Client: The target is a lysozyme from Pasteurellaceae.

Target sequence: MKISEKGINHIIRDEGERLMAYQDIVGIWTIGVGHTGFVDGKPVARGMTITKEKSREILKVDLARFEKAVNANVKVPLTQNQFDALVSLAFNIGEGAFSRSTLVRKLNAGDYQGASQQFLVWKNAGGKVSQGLLNRRKREKALFDE

Starting antibody Fv: VH: QVQLQESGPGLVAPSQSLSITCTVSGFSPTPYLDNWVRQPPGKGLEWLGMIDEDGFTLYNSALKSRLSISKDNSKSQVFLKMNSLHTDDTARYYCARTYLLALAYWGQGTTVTVSS VL: DIVLTQSPASLSASVGETVTITCRASGNVRTKLAWYQQKQGKSPQLLVYYANKLADGVPSRFSGSGSGTQYSLKINSLQPDDFGSYYCQHFYSLRTFGGGTKLEIK

In silico complex, binder last:
């Protein structure tokens, strides 16, 4: 499966989109929807700008790894909304954490409702509950449950 | 060609423990779950729990505190243990294997009577 | 937990009739629902999975339908071999069987 436009819009809303390059909290040059590295062979750097259309194109390429992770690790049928929610989660927590999660184990056992509740466990930053992450998990869970 | 066969104790006293073995033969080319289901005399089917290929278990929430499911892949066997038996636990006990999450392959079942 | 309510609990019908058995879920099971047939003294047998897909070897006079919280099993042109008990089961939030429907010959 591939992420839908609805799923992409959910990720953009949750991650934010910036059309001019900026440095993140540790000084890494970032553009679009959390993109680092290169745009059309050029390193992301001060003064770089992209269009909204380019930002979305870059995001679709960046999401391919997480689409692959969901397709490889989930062995039960998914609705498009369920797939989109799982890609969003994997994008945020990383493909390794996603593949080893209780969420994926419950999902592969046919316990979709139990898997849905497991979104909410991914709420901590720095050992404390992040209200921002919890709110994001609630939106992803709502999409999964639609 | 998956075949399942249950083997159990027949008669067990109240407050004791029940142990049933499911022996599975044949090949499942797709991911599968092995499940336990029981049926009291003249009554409906009740799902008890499941185990996946790697040993991950889920249980009926009402019975979870009394149930343990395990397996021995080297012997192709799945085990059910139920503690603190009551006469209401008298039933025919089935093991069943999934295909596409539906219970496609069933054993013949084994009857367990809980009585003094 | 999601509870399944089957109706009717019992049903009498003649060979050749068409019958419908219903299964109502207390929550949306998103077509993750199966139907089983159990003849007296035998193990259950899978008839339908994912609400509307026939298991291998099941005659086409059986059909499943439904979505959300409402599901049905229909048996067209009832045959003598079709008498027995029928159970729905969801596999969306753990697994739960309906209470069953006994189909008897009139």
């Amino acid at each position: 499966m591939k992420i839908s436009e609805k799923g992409i819009n959910h990720i953009i809303r949750d991650e934010g989109e910036r059309l001019m390059a900026y440095q993140d909290i540790v000084g890494i040059w970032t553009i679009g929807v959390g993109h680092t590295g290169f745009v059309d062979g050029k390193p992301v750097a001060r003064g770089m700008t992209i269009t909204k259309e380019k930002s979305r194109e870059i995001l679709k390429v960046d999401l391919a790894r997480f689409e692959k992770a969901v397709n490889a690790n989930v062995k039960v049928p998914l609705t498009q909304n369920q797939f989109d929610a799982l890609v969003s989660l994997a994008f945020n927590i990383g493909e390794g954490a996603f593949s080893r999660s209780t969420l994926v184990r419950k999902l592969n056992a046919g316990d979709y409702q139990g898997a849905s509740q497991q979104f909410l466990v991914w709420k901590n930053a720095g050992g404390k509950v992040s209200q921002g992450l919890l709110n994001r998990r609630k939106r992803e869970k709502a999409l999964f449950d639609e | 060609q998956v075949q399942l066969q249950e083997s159990g104790p027949g008669l067990v006293a109240p407050s004791q423990s029940l142990s049933i073995t499911c022996t599975v033969s044949g090949f499942s080319p797709t991911p599968y779950l092995d499940n336990w289901v029981r049926q009291p005399p003249g009554k409906g089917l009740e799902w008890l729990g499941m185990i996946d290929e790697d040993g991950f278990t889920l249980y009926n929430s009402a019975l979870k505190s009394r149930l343990s499911i395990s397996k021995d892949n080297s012997k192709s066997q799945v085990f059910l243990k139920m503690n603190s038996l009551h006469t209401d636990d008298t039933a025919r006990y089935y093991c069943a294997r999934t295909y596409l999450l539906a219970l496609a392959y069933w054993g013949q079942g084994t009857t367990v009577t809980v009585s003094s | 937990d999601i509870v399944l309510t089957q109706s009717p609990a019992s049903l009498s019908a003649s060979v050749g009739e068409t019958v419908t058995i219903t299964c109502r879920a207390s929550g949306n099971v998103r077509t993750k629902l199966a139907w089983y047939q159990q003849k007296q003294g035998k193990s259950p047998q899978l008839l339908v999975y994912y609400a509307n897909k026939l298991a291998d070897g099941v005659p086409s006079r059986f059909s499943g339908s439904g979505s959300g919280t409402q599901y049905s099993l229909k048996i067209n042109s009832l045959q003598p071999d079709d008498f027995g008990s029928y159970y729905c089961q969801h596999f969306y939030s753990l697994r739960t069987f309906g209470g069953g429907t006994k189909l008897e010959i009139k």

Consultant: Every structure and binding outcome discussed here is a computational prediction, not a measurement.

Client: Numbering each chain sequentially, are the light-chain (LC) replacements S93I and L94R likely to hurt the interaction?

Consultant: Yes, they are predicted to hurt it badly. In the starting design, LC Ser93 hydrogen-bonds to target Gln113, and the LC Leu94 backbone to target Asp111. The variant has no reliable pose, so neither replacement can be singled out. The start remains our template, the best design so far.

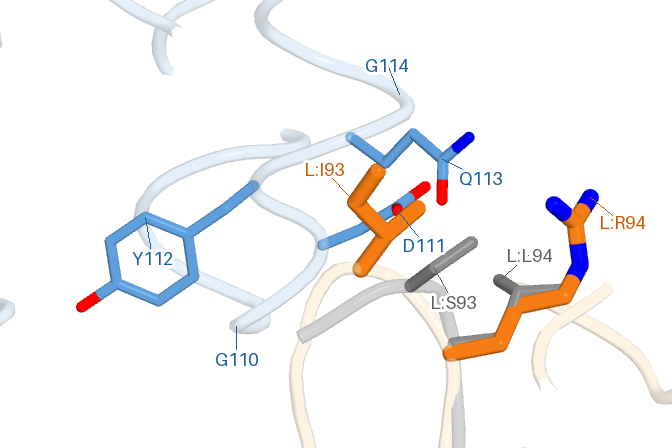
LC S93I and L94R overlaid on the earlier pose near target Asp111 and Gln113, with old side chains gray, new ones orange and target residues blue. Dashes in these pictures mark polar contacts in a single prediction; only those that persist from model to model count as bonds in the text.

Client: With M50L in the heavy chain (HC), would the complex be more or less stable?

Consultant: More stable, by prediction. HC Met50 packs against target Ala109, whereas leucine only grazes it, so added contact doesn't explain the gain. Perhaps a shorter, less flexible hydrophobic side chain fits more easily. Leu50 joins the template.

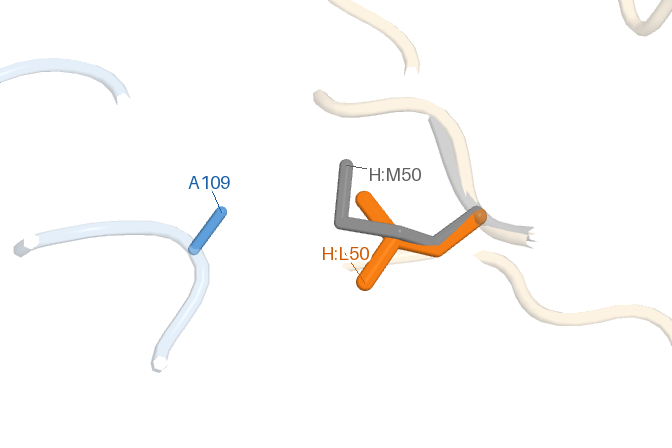
HC M50L beside target Ala109.

Client: How does predicted affinity change with HC P31F and LC S93G?

Consultant: It rises, and both are kept. HC Pro31 rests on target Lys75, while the larger phenylalanine also reaches Val76. LC Gly93 gives up serine's packing on target Gln113, but LC Ile2 and Tyr92 gain packing there. Although LC Leu94 loses its bond to target Asp111, the extra packing may compensate.

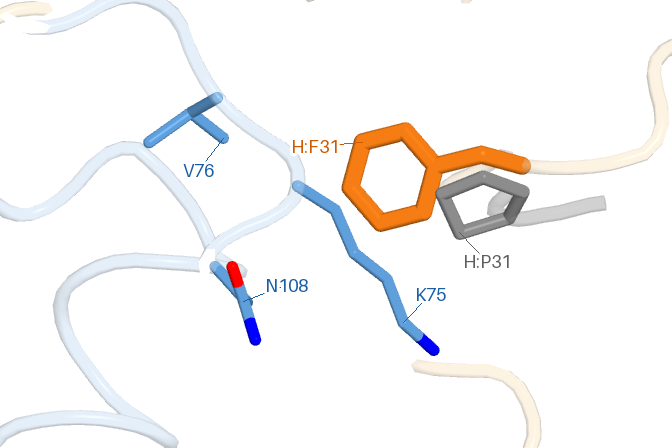
HC P31F with target Lys75, Val76 and Asn108.

Client: Is HC L50D likely to weaken binding?

Consultant: Yes, the prediction is far worse, and the template stands. Leucine lightly touches target Ala109, while aspartate yields no dependable pose. A charge beside that methyl group probably loses water without finding a partner, a cost neither leucine nor methionine pays.

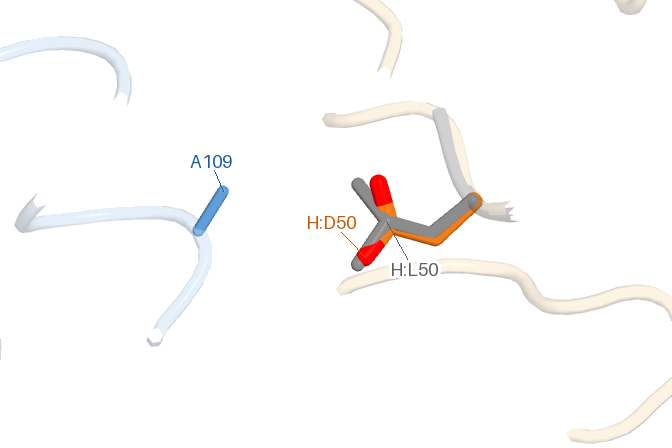
HC L50D overlaid on the earlier pose, near target Ala109.

Client: Would HC L101M with LC G93H make the complex more or less stable?

Consultant: Much less stable in the model, so neither is kept. HC Leu101 packs on target Val76 and Gly110, but methionine holds only Val76. LC His93 bonds to target Asp111 and packs on Gln113, while LC Ile2 and Tyr92 lose packing there. Histidine may be displacing useful neighbors.

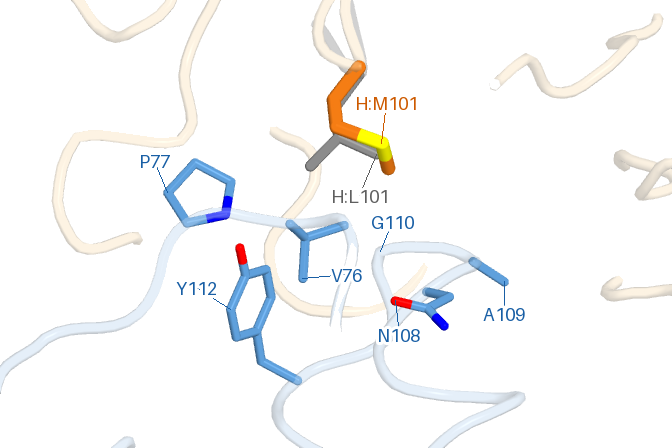
HC L101M near target Val76, Pro77 and Gly110.

Client: Describe the change in predicted affinity from HC L58I and LC R95Q.

Consultant: It falls sharply, and the step is discarded. In the template, HC Leu58 lies against target Ala109 and Asp111, and LC Arg95 brushes Ala109. No trustworthy pose emerges afterward. Isoleucine's branching near the backbone or the loss of arginine's reach and charge could be responsible.

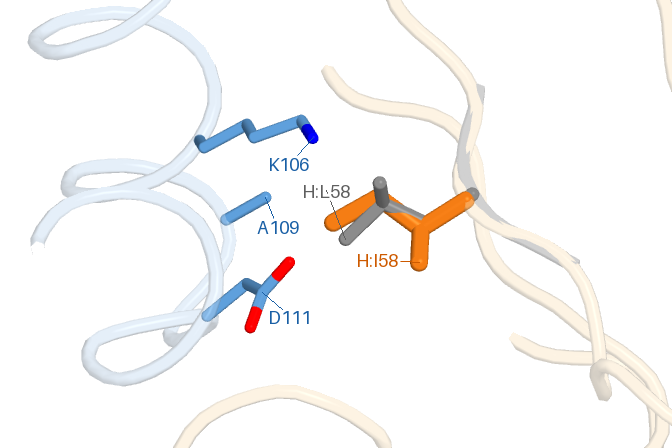
HC L58I overlaid on the earlier pose, near target Lys106, Ala109 and Asp111.

Client: Are HC L100K and LC F91L likely to harm the interaction?

Consultant: No, they should help, and both enter the template. HC position 100 makes no steady target contact with either residue, and LC position 91 only skims target Gly110 and Tyr112 before and after. The effect appears indirect: LC Gly93 gains a backbone-to-backbone hydrogen bond with target Gly110, and LC Arg95 bonds to the backbone of target Ala109 and Gly110. These may outweigh the lost salt bridge between HC Asp52 and target Arg105.

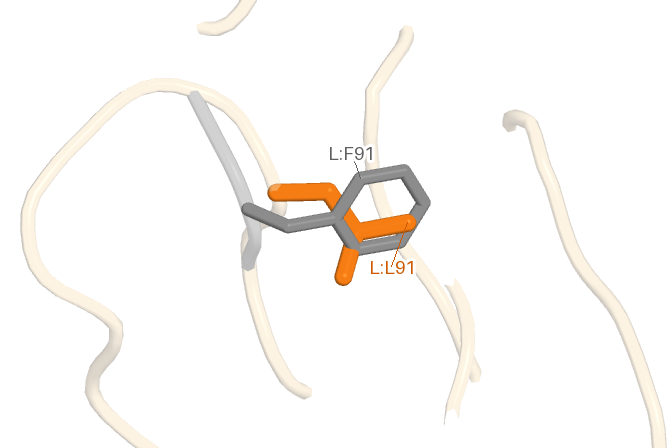
LC F91L, with no target residue close enough to be drawn.

Client: If HC L101W and LC Y50L go in, is the complex more or less stable?

Consultant: Far less stable, as modelled, so both are dropped. HC Trp101 spreads over target Lys75, Val76 and Pro77 but abandons leucine's contact with Gly110. LC Leu50 loses the packing tyrosine has on target Pro77. The bonds from LC Gly93 and Arg95 to target Gly110 also vanish, suggesting that the added bulk cannot make up for a loosened grip on that loop.

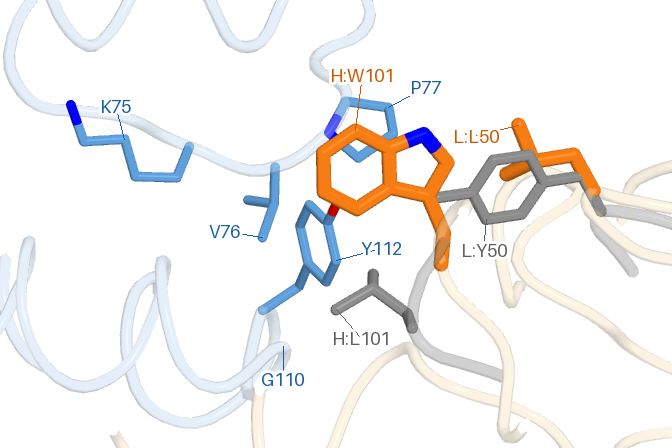
HC L101W and LC Y50L with target Lys75, Val76, Pro77 and Gly110.

Client: What happens to predicted affinity with HC F56V and L58R?

Consultant: It drops steeply, leaving the template unchanged. HC Phe56 covers target Arg105, Lys106 and Ala109, with HC Leu58 alongside, and the variant has no credible pose. Valine may be too small to cover those long side chains, and arginine may be repelled by their charge.

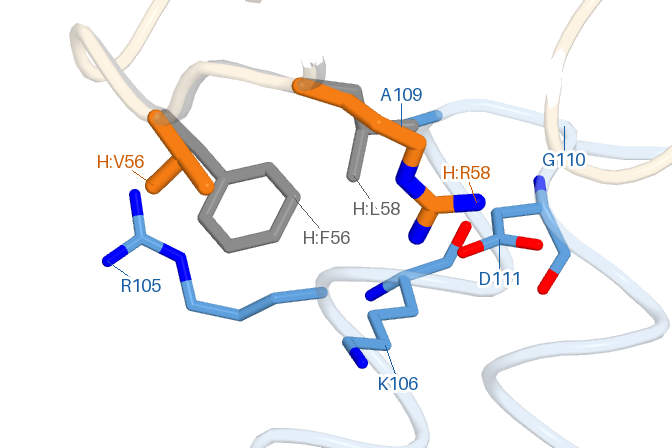
HC F56V and L58R overlaid on the earlier pose, near target Arg105, Lys106 and Ala109.

Client: Would you expect HC L58Y and LC L94I to hurt binding?

Consultant: Yes, binding is predicted to weaken, so we keep neither. HC Tyr58 retains leucine's contacts, adds target Lys106 and hydrogen-bonds to Asp111. However, HC Phe56 comes off target Lys106 and Ala109, as though crowded out, and LC Lys32 leaves target Pro77. LC position 94 hardly meets target Asp111 either way.

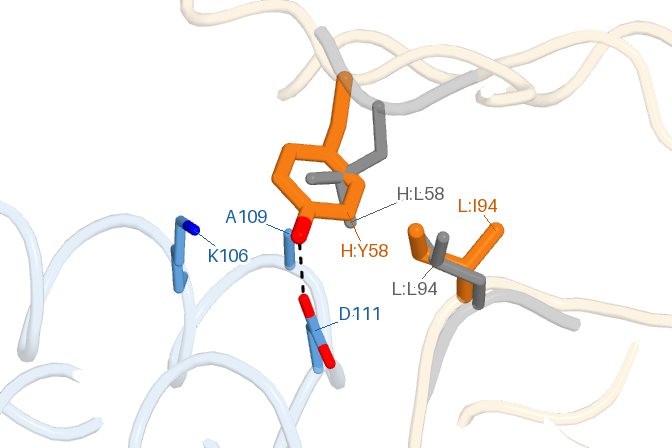
HC L58Y and LC L94I with target Lys106, Ala109 and Asp111.

Client: Do LC R30H and G93S leave the complex more or less stable?

Consultant: Less stable, according to the prediction, and the template holds. LC His30 preserves arginine's bond to the target Asp145 backbone and adds Glu146. LC Ser93 replaces glycine's backbone bond to target Gly110 with a bond to Asp111 and packing on Gln113. Meanwhile, HC Leu101 leaves target Gly110, and LC Tyr92 and Arg95 lose bonds to the backbone of target Gln113 and Ala109, respectively.

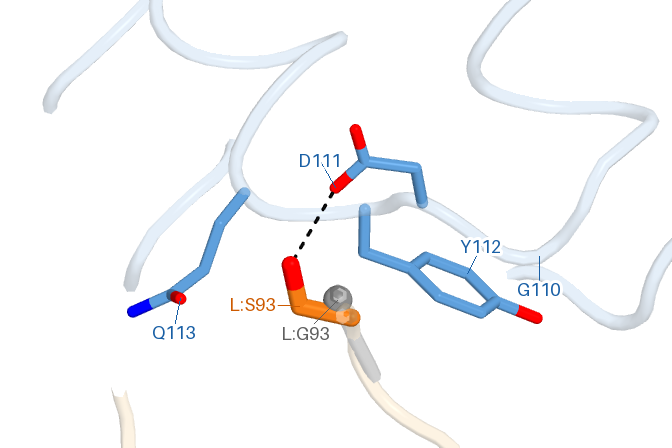
LC G93S with target Gly110, Asp111, Tyr112 and Gln113.

Client: Describe the effect of LC L94R and R95S on predicted affinity.

Consultant: It falls a long way, and the step is rejected. LC Ser95 makes none of arginine's bonds to target Ala109 and Gly110, and LC position 94 moves from grazing target Asp111 to grazing Gln113. The pose shifts, taking HC Phe31 from target Lys75 to Arg105 and Ala109, and HC Phe56 off Arg105 and Lys106. Arginine at LC 94 evidently cannot stand in for the one at 95.

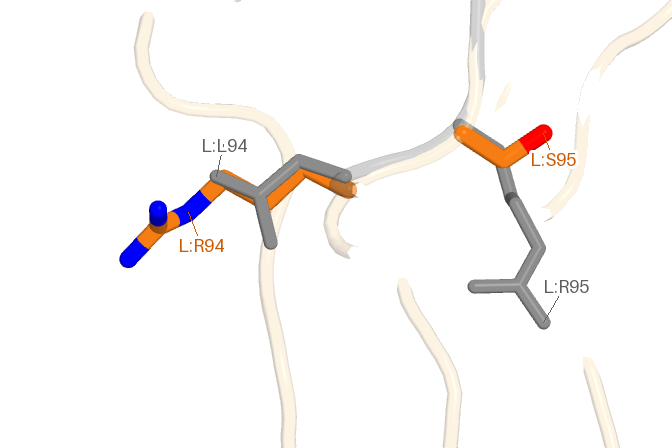
LC L94R and R95S, with the old binder overlaid on the new pose and no target residue near enough to draw.

Client: Are HC F56Q and LC Y50L likely to damage the interaction?

Consultant: Yes, severely in the prediction, so neither carries forward. They remove the rings lying on target Arg105, Lys106 and Ala109 and on target Pro77, and no convincing pose remains. Broad aromatic faces probably suit both patches, though this step cannot apportion the loss.

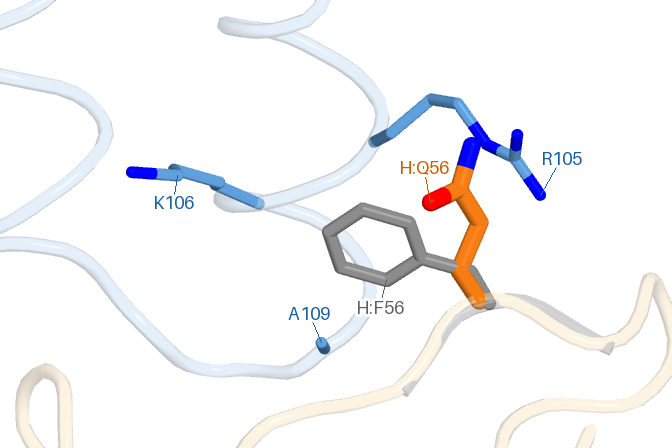
HC F56Q overlaid on the earlier pose, near target Arg105, Lys106 and Ala109.

Client: With HC L50M and LC G93S, would the complex be more or less stable?

Consultant: Much less stable by prediction, and both are set aside. HC Met50 packs more fully on target Ala109, and LC Ser93 bonds to target Asp111 and Gln113 instead of Gly110. HC Leu101, LC Tyr92 and LC Arg95 lose the same contacts as with the previous G93S, which implicates serine. Methionine, already the poorer choice on its own, may deepen the loss.

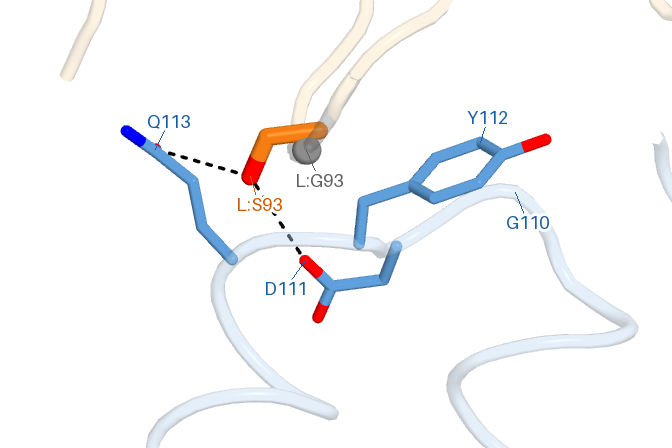
LC G93S beside target Gly110, Asp111 and Gln113.

Client: Which design is best overall?

Consultant: The template carrying HC P31F, M50L and L100K with LC F91L and S93G. It is predicted to bind far better than the start, with a confidently modelled interface.

Final sequence: VH: QVQLQESGPGLVAPSQSLSITCTVSGFSPTFYLDNWVRQPPGKGLEWLGLIDEDGFTLYNSALKSRLSISKDNSKSQVFLKMNSLHTDDTARYYCARTYKLALAYWGQGTTVTVSS VL: DIVLTQSPASLSASVGETVTITCRASGNVRTKLAWYQQKQGKSPQLLVYYANKLADGVPSRFSGSGSGTQYSLKINSLQPDDFGSYYCQHLYGLRTFGGGTKLEIK

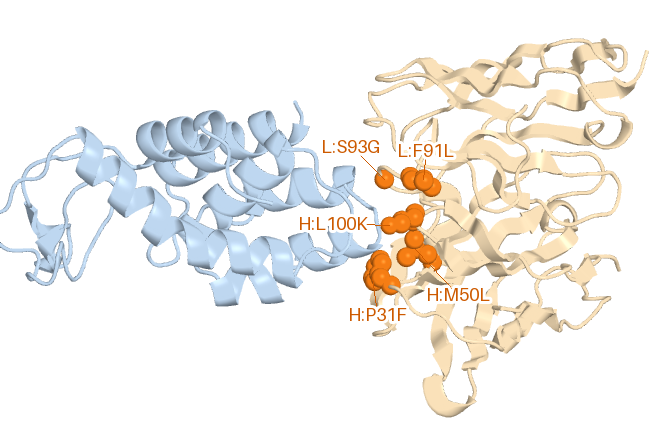
The final complex, with the target pale blue, the binder pale orange and side chains that differ from the start as orange spheres.

Client: What does this target want from a binder?

Consultant: The predictions favor a close fit to the target backbone from Ala109 to Gln113, with glycine at LC 93, arginine at LC 95 and tyrosine at LC 92 supplying hydrogen bonds. Around that, they favor aromatic rings: HC Phe56 on target Arg105 and Lys106, HC Phe31 on target Lys75 and Asn108, and LC Tyr50 on target Pro77. Leucine suits HC 50 and 58 beside target Ala109, and HC 101 against target Val76 and Gly110. HC Lys100 and LC Leu91 are favored together, apparently indirectly.

They argue against a negative charge at HC 50, side chains at LC 93, arginine at LC 94, and removing the rings at HC 56 or LC 50. Only HC 50 is tested in isolation, so the other preferences are inferred from pairs. Throughout, a new contact tends not to pay when neighboring residues lose theirs.